Substitutions in a nanobody directed at a Desulfobulbaceae glycoside hydrolase family 13 N-terminal domain-containing protein

The target surface covered by the binder is a patch of aromatic and aliphatic side chains on β-strands, together with two loops. One loop presents an arginine followed by phenylalanine, threonine and proline, and the other an aspartate beside a phenylalanine. The target is a glycoside hydrolase family 13 N-terminal domain-containing protein from Desulfobulbaceae, possibly a single domain of it, and the binder is a 125-residue nanobody (VHH). All structures and effects on binding are computed predictions, not laboratory measurements.

Target sequence: MKRVFCLCVGVTLLSGCASHSCRVEGGTLTLLLDRPGAAQVALAISLDRFTPRPAHRTSDAWAVSVPAGASFRYFYLVDNQVFLPDCRLREQDDFGAWNCVYEPEL

Starting binder sequence: EVQLVESGGGLVQPGGSLRLSCAASGFTVSTYRMAWFRQAPGKEREGVSGIIPIIDLPYYADSVKGRFTISSDNAKNTVYLQMNSLRPEDTAVYYCARPNEDSVFFKKPEDVDYWGKGTLVTVSS

Backbone model:
């Protein structure tokens, strides 16, 4: 199986690496998902029992902001279906489902 | 006061079906995660199924996947467990549970805030 680099998504690669990123500015974490074909995107995080947080479409991606500073598990809802992006940190829950993990940097 | 009241247990033959209900009061089911556990004689209480009702996202232990279906009726503030293709090893007391809101795990009994009193399911010829 080939490893793919996210920034090469448009060549011959089917990786989701370029489709997901995040940045922290001040006390705010902004998550970005590149799903141009989606009608709606929401973020579900463990901190509020996975209540959907609607993302808004920007020119480049779907964006959603949450407070930084606590660890949490997350996944996206893309058109009301669970979507697990190619996040760096992942953890399997006790039913065997995978979640992405956000850890604040030390 | 939070209460969870299970019903629908009983005696059923192998291959049969039962539907368990968990009527909740004192909170709104749709804003919490909910789970079913079971405890067979001589065994530890184990998580069977969970649901995140607000997004209708169900979870199943491998031993029941494809046979059991968890669902919620948010208007009735009730969670269901439809159990099909029942086997003798499904014999247990089944408990409705509301997991701790700070835990992402559904199957650890120590991470449960509220338990129902249980309903007995016996699968026997």

Residues are numbered sequentially along each chain, not by an antibody scheme. In the starting model, the binder's CDR1 meets target R49, its CDR2 spans the hydrophobic surface from target F50 to F95, and its CDR3 reaches target R49, R73 and D93 through F95. Each variant is made from and compared with the parent, meaning the best design at that point.

1. With K107R, binding is expected to increase relative to the starting design. In CDR3, lysine and arginine alike lie against target D94 and F95, hydrogen-bond to D94 through their main chain, and reach its backbone with their side chain. These unchanged contacts do not explain the gain, although the flat guanidinium group may fit this loop better. K107R is carried forward.

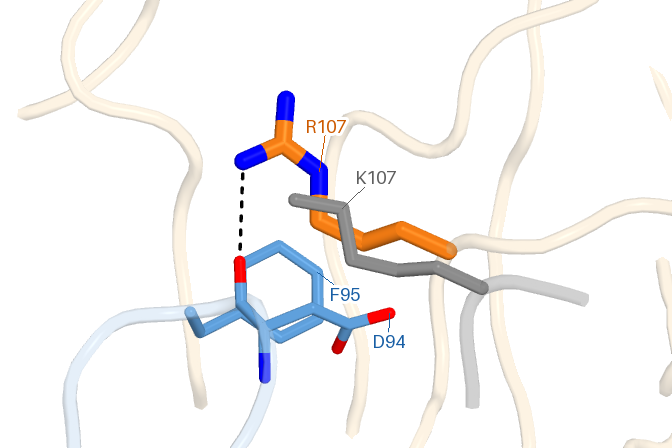
K107R beside target D94 and F95, with the old side chain in gray, the new one in orange and target residues in blue. Here and below, any dashes link polar atoms that lie close in one sampled model; the text goes by what most predictions agree on, which may be fewer bonds.

2. For the G50A variant, the interface is predicted to bind better. Glycine at this CDR2 position only grazes target F95, whereas alanine rests against it. The added methyl group probably fills a small gap beside the aromatic ring. G50A joins K107R in the parent.

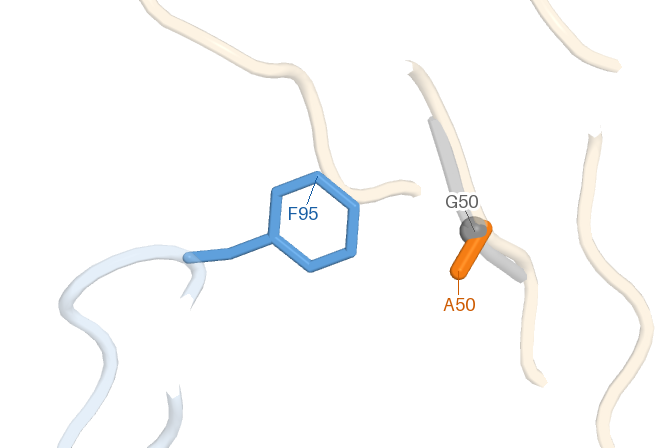
G50A shown with target F95.

3. With R107L in place, the binder is predicted to underperform the parent. Leucine keeps the main-chain hydrogen bond to target D94 and the packing against D94 and F95. Elsewhere, binder I54 loses contact with target P52, and binder E101 loses its salt bridge to target R49, suggesting a shift in how the nanobody sits. R107 stays.

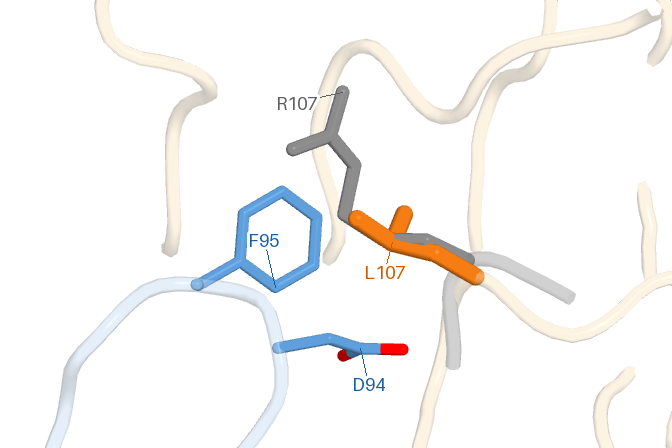
R107L shown with target D94 and F95.

4. The predicted effect of I54D on binding is strongly unfavorable. Isoleucine in CDR2 lies against target P52, while aspartate makes only glancing contact with T51 and P52. A short, charged side chain is probably a poor partner for the nonpolar proline ring, and it is costly to shield from water. I54 is retained.

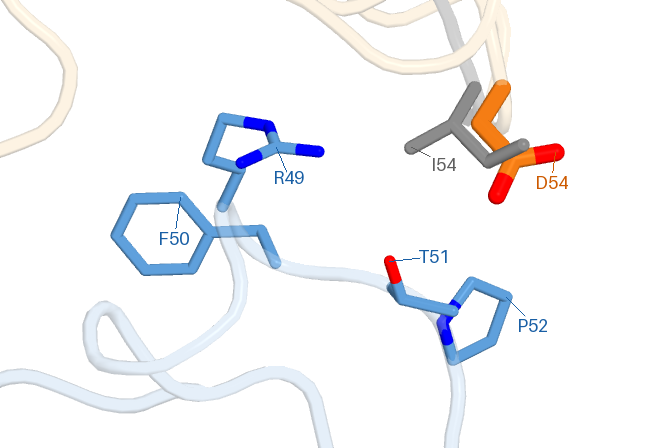
I54D beside target R49, F50, T51 and P52.

5. The R107K variant's predicted affinity sinks below the parent's. Lysine retains the main-chain hydrogen bond to target D94 and the packing with D94 and F95, so the contacts again offer no explanation. The reversion does show that the modelled preference for arginine persists alongside binder A50, and the parent is unchanged.

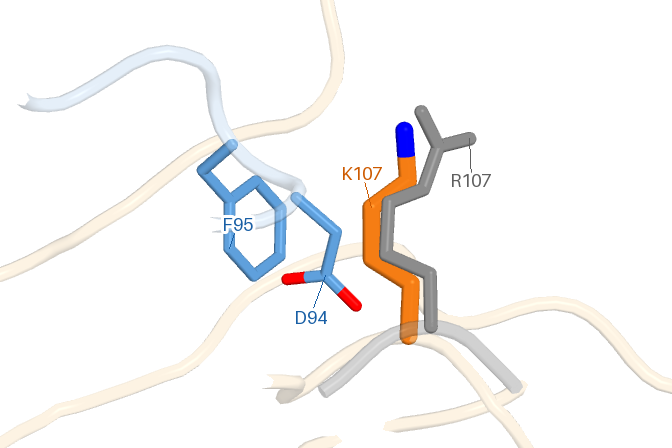
R107K shown with target D94 and F95.

6. With I54T/Y59W, binding is expected to decrease sharply. In the parent's CDR2, I54 contacts target P52, and Y59 contacts target F95 and A97. The variant cannot be placed reliably on the target, so its contacts are unknown. Threonine offers less nonpolar surface and tryptophan may be too bulky, but their effects cannot be separated, and neither is kept.

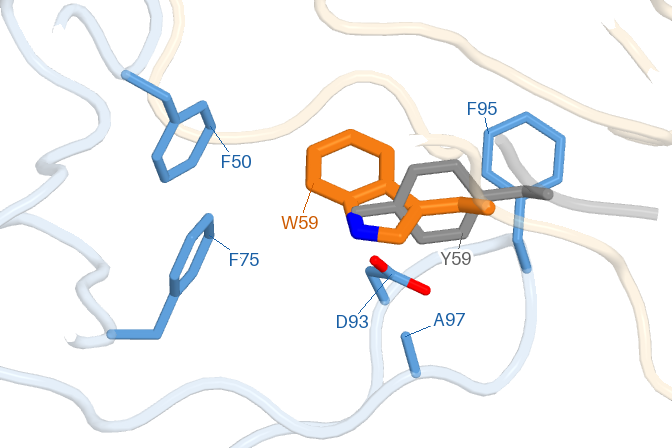
Y59W among target F50, F75, D93, F95 and A97.

7. For E101D/F106M, the interface is predicted to bind far better. Both positions are in CDR3. The shorter aspartate preserves the packing and salt bridge with target R49, and methionine preserves the main-chain hydrogen bond to target D94 and the contact with F95. Binder D111 also comes near target D94, a pairing of like charges that would not ordinarily help. The contacts do not account for the gain, and neither substitution can be credited alone. Both enter the parent.

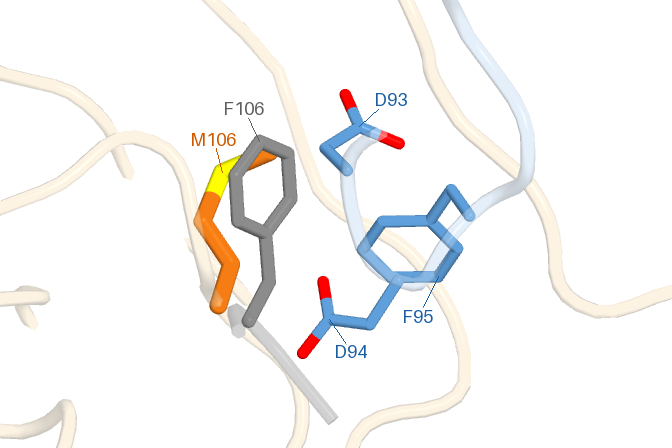
F106M beside target D93, D94 and F95.

8. With Y32R in place, the binder is expected to underperform the parent. Tyrosine in CDR1 lies along target R49. Arginine also touches that residue but brings its own positive charge close, so repulsion and the loss of the aromatic ring are both plausible causes. Y32 stays.

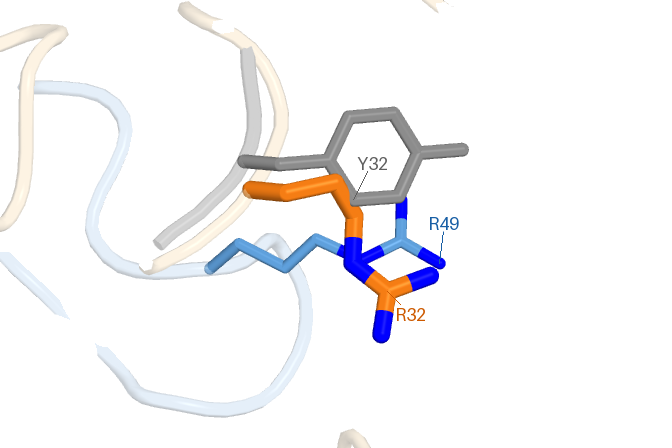
Y32R shown with target R49.

9. The computed effect of I55V on binding is strongly unfavorable. Isoleucine in CDR2 reaches target P52, F75 and L77, while valine keeps P52 and L77 but no longer meets F75. The side chains differ by just one carbon, which suggests that filling this hydrophobic site completely matters a great deal. I55 is retained.

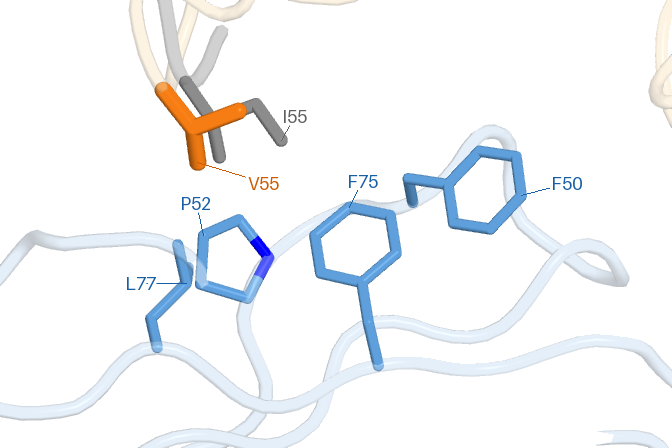
I55V among target F50, P52, F75 and L77.

10. The modelled affinity of I54L/D101E falls below the parent's. Leucine covers target T51 and P52 as isoleucine does, and glutamate maintains the packing and salt bridge with target R49. The contacts leave the loss unexplained, and it could reflect altered branching at binder position 54, added length at 101, or both. Neither substitution is adopted.

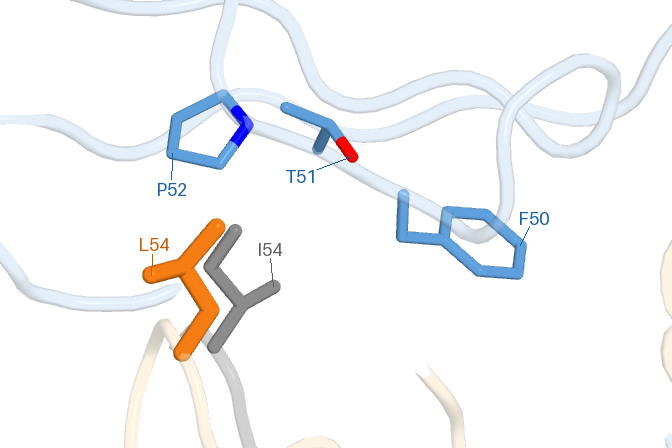
I54L beside target F50, T51 and P52.

11. With R107A, binding is expected to drop far below that of the parent. The parent's arginine lies against target D94 and F95 and hydrogen-bonds to D94 through both main chain and side chain. No dependable binding geometry emerges for the variant. Alanine could in principle keep the main-chain bond, so the loss points to a need for the long side chain. R107 remains.

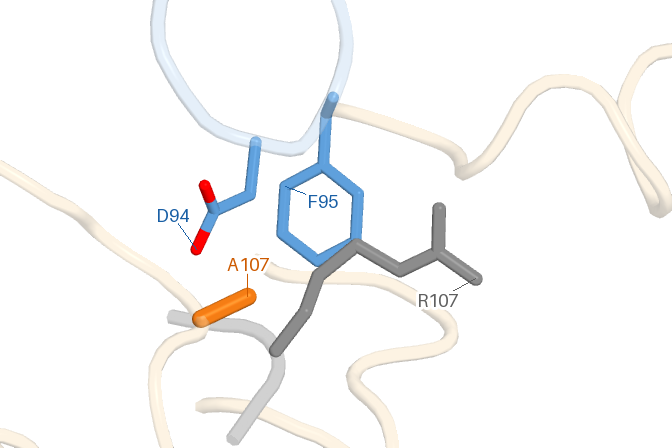
R107A shown with target D94 and F95.

12. For Y32V, the interface is predicted to bind far worse. Valine still touches target R49, so a simple loss of contact is not the explanation. A broad aromatic face can form a cation–π interaction with arginine, which valine cannot, and β-branching may also disturb CDR1. The parent keeps Y32.

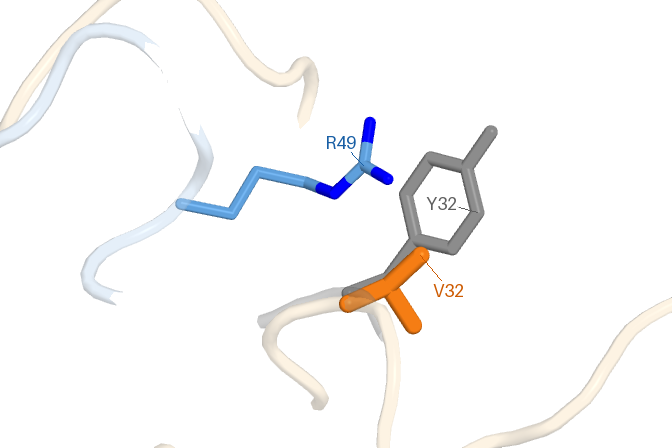
Y32V shown with target R49.

13. With R107E in place, the binder is predicted to underperform the parent by a wide margin. Its position on the target is too uncertain for contacts to be assigned. Glutamate's side chain cannot donate the hydrogen bond that arginine makes to the backbone of target D94, and its negative charge would probably be repelled by that aspartate. The variant is set aside.

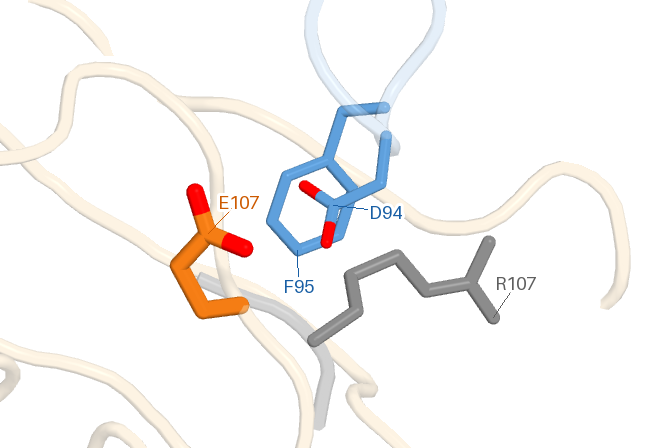
R107E superimposed on the parent's pose, with target D94 and F95.

14. The predicted effect of Y32S on binding is unfavorable. The small serine scarcely reaches target R49, giving up the packing that tyrosine supplies. Serine nevertheless costs less than valine, which keeps the contact, so side-chain shape or loop conformation probably matters here as well. Y32 is retained.

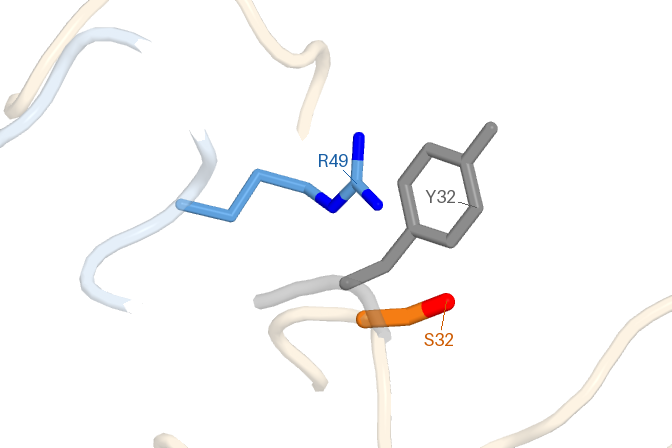
Y32S shown with target R49.

15. The computed affinity of Y59E/F105P sinks far below the parent's. In the parent, Y59 lies against target F95 and A97, and F105 in CDR3 against target D93 and D94. The variant yields no trustworthy model of the complex. Glutamate would put a charge on a nonpolar surface, and proline could distort the neighboring backbone that bonds to D94. Either or both may be responsible, and neither is kept.

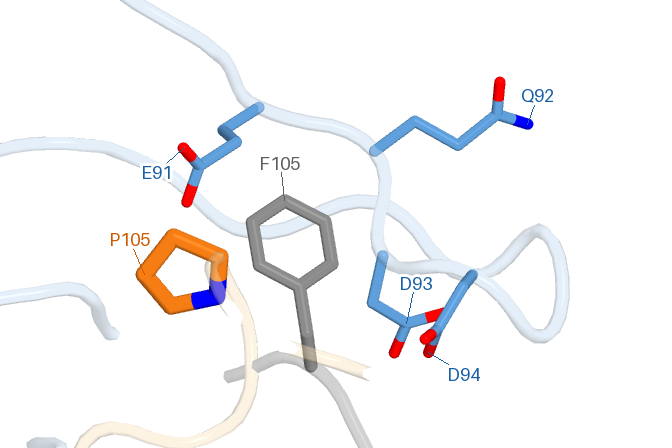
F105P superimposed on the parent's pose, with target E91, Q92, D93 and D94.

16. With I52V, binding is expected to decrease relative to the parent. Both side chains at this CDR2 position contact target F50, so no lost partner explains the result. The smaller valine probably buries less of the aromatic ring. I52 stays.

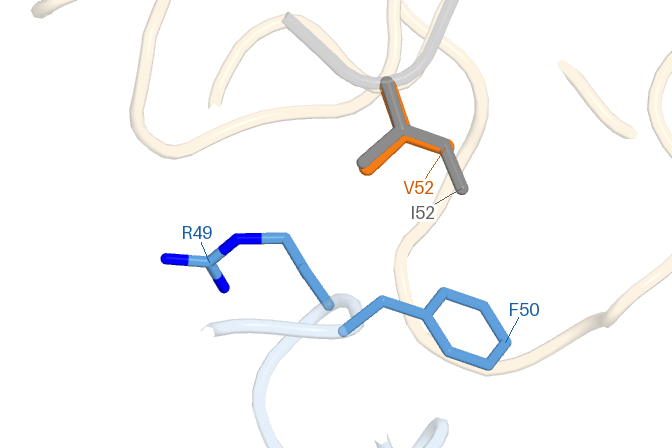
I52V beside target R49 and F50.

17. For Y59I, the interface is predicted to bind far worse. Isoleucine retains tyrosine's contact with target F95 but not with A97. Binder A61 now meets F95, while binder L57 loses target F75 and binder V104 loses target D93. Replacing the ring with a shorter, branched side chain thus appears to unsettle packing well beyond this position. Y59 is retained.

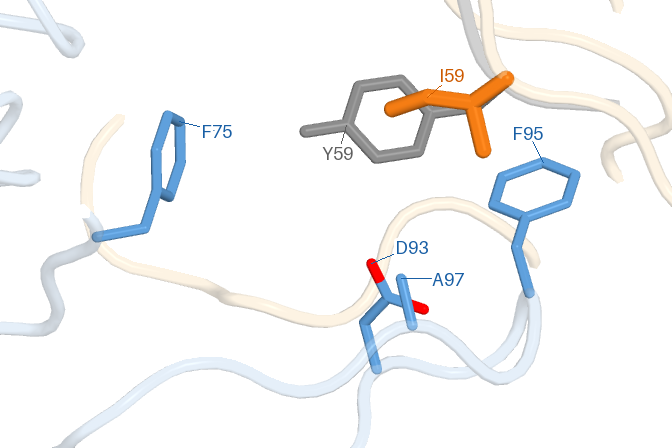
Y59I among target F75, D93, F95 and A97.

The best design overall is variant 7, which carries G50A/E101D/F106M/K107R. It is predicted to bind far better than the starting design, and its interface is modelled with confidence.

Final binder sequence: EVQLVESGGGLVQPGGSLRLSCAASGFTVSTYRMAWFRQAPGKEREGVSAIIPIIDLPYYADSVKGRFTISSDNAKNTVYLQMNSLRPEDTAVYYCARPNDDSVFMRKPEDVDYWGKGTLVTVSS

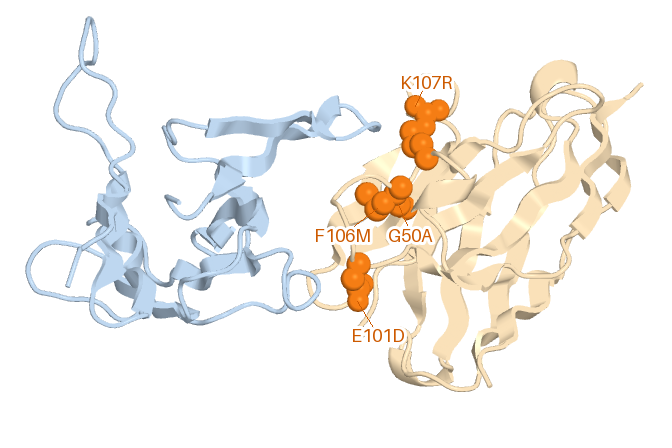
The whole final complex, with the target in pale blue, the binder in pale orange and the side chains that differ from the start as orange spheres.

Against this target, the predictions favor a binder that closely surrounds the loop bearing D94 and F95. The binder's main chain at positions 106 and 107 hydrogen-bonds to D94, while its A50, Y59, M106 and R107 gather around F95. Arginine is preferred at 107, where lysine and leucine fare worse and alanine and glutamate far worse. Alanine is favored over glycine at 50, and tyrosine over isoleucine at 59.

Over target F50, P52, F75 and L77, the predictions favor full-sized aliphatic side chains, with isoleucine at binder positions 52, 54 and 55. At target R49, the favored arrangement is an aromatic ring at binder position 32 and a salt-bridging acid at 101, although D101 is supported only in combination with M106. The changes to avoid are shortening the CDR2 isoleucines, placing an acid at binder position 54 or 107, setting a positive charge against target R49, and exchanging binder Y32 or Y59 for smaller side chains. Even a conservative substitution that keeps the same partners can weaken predicted binding on this surface.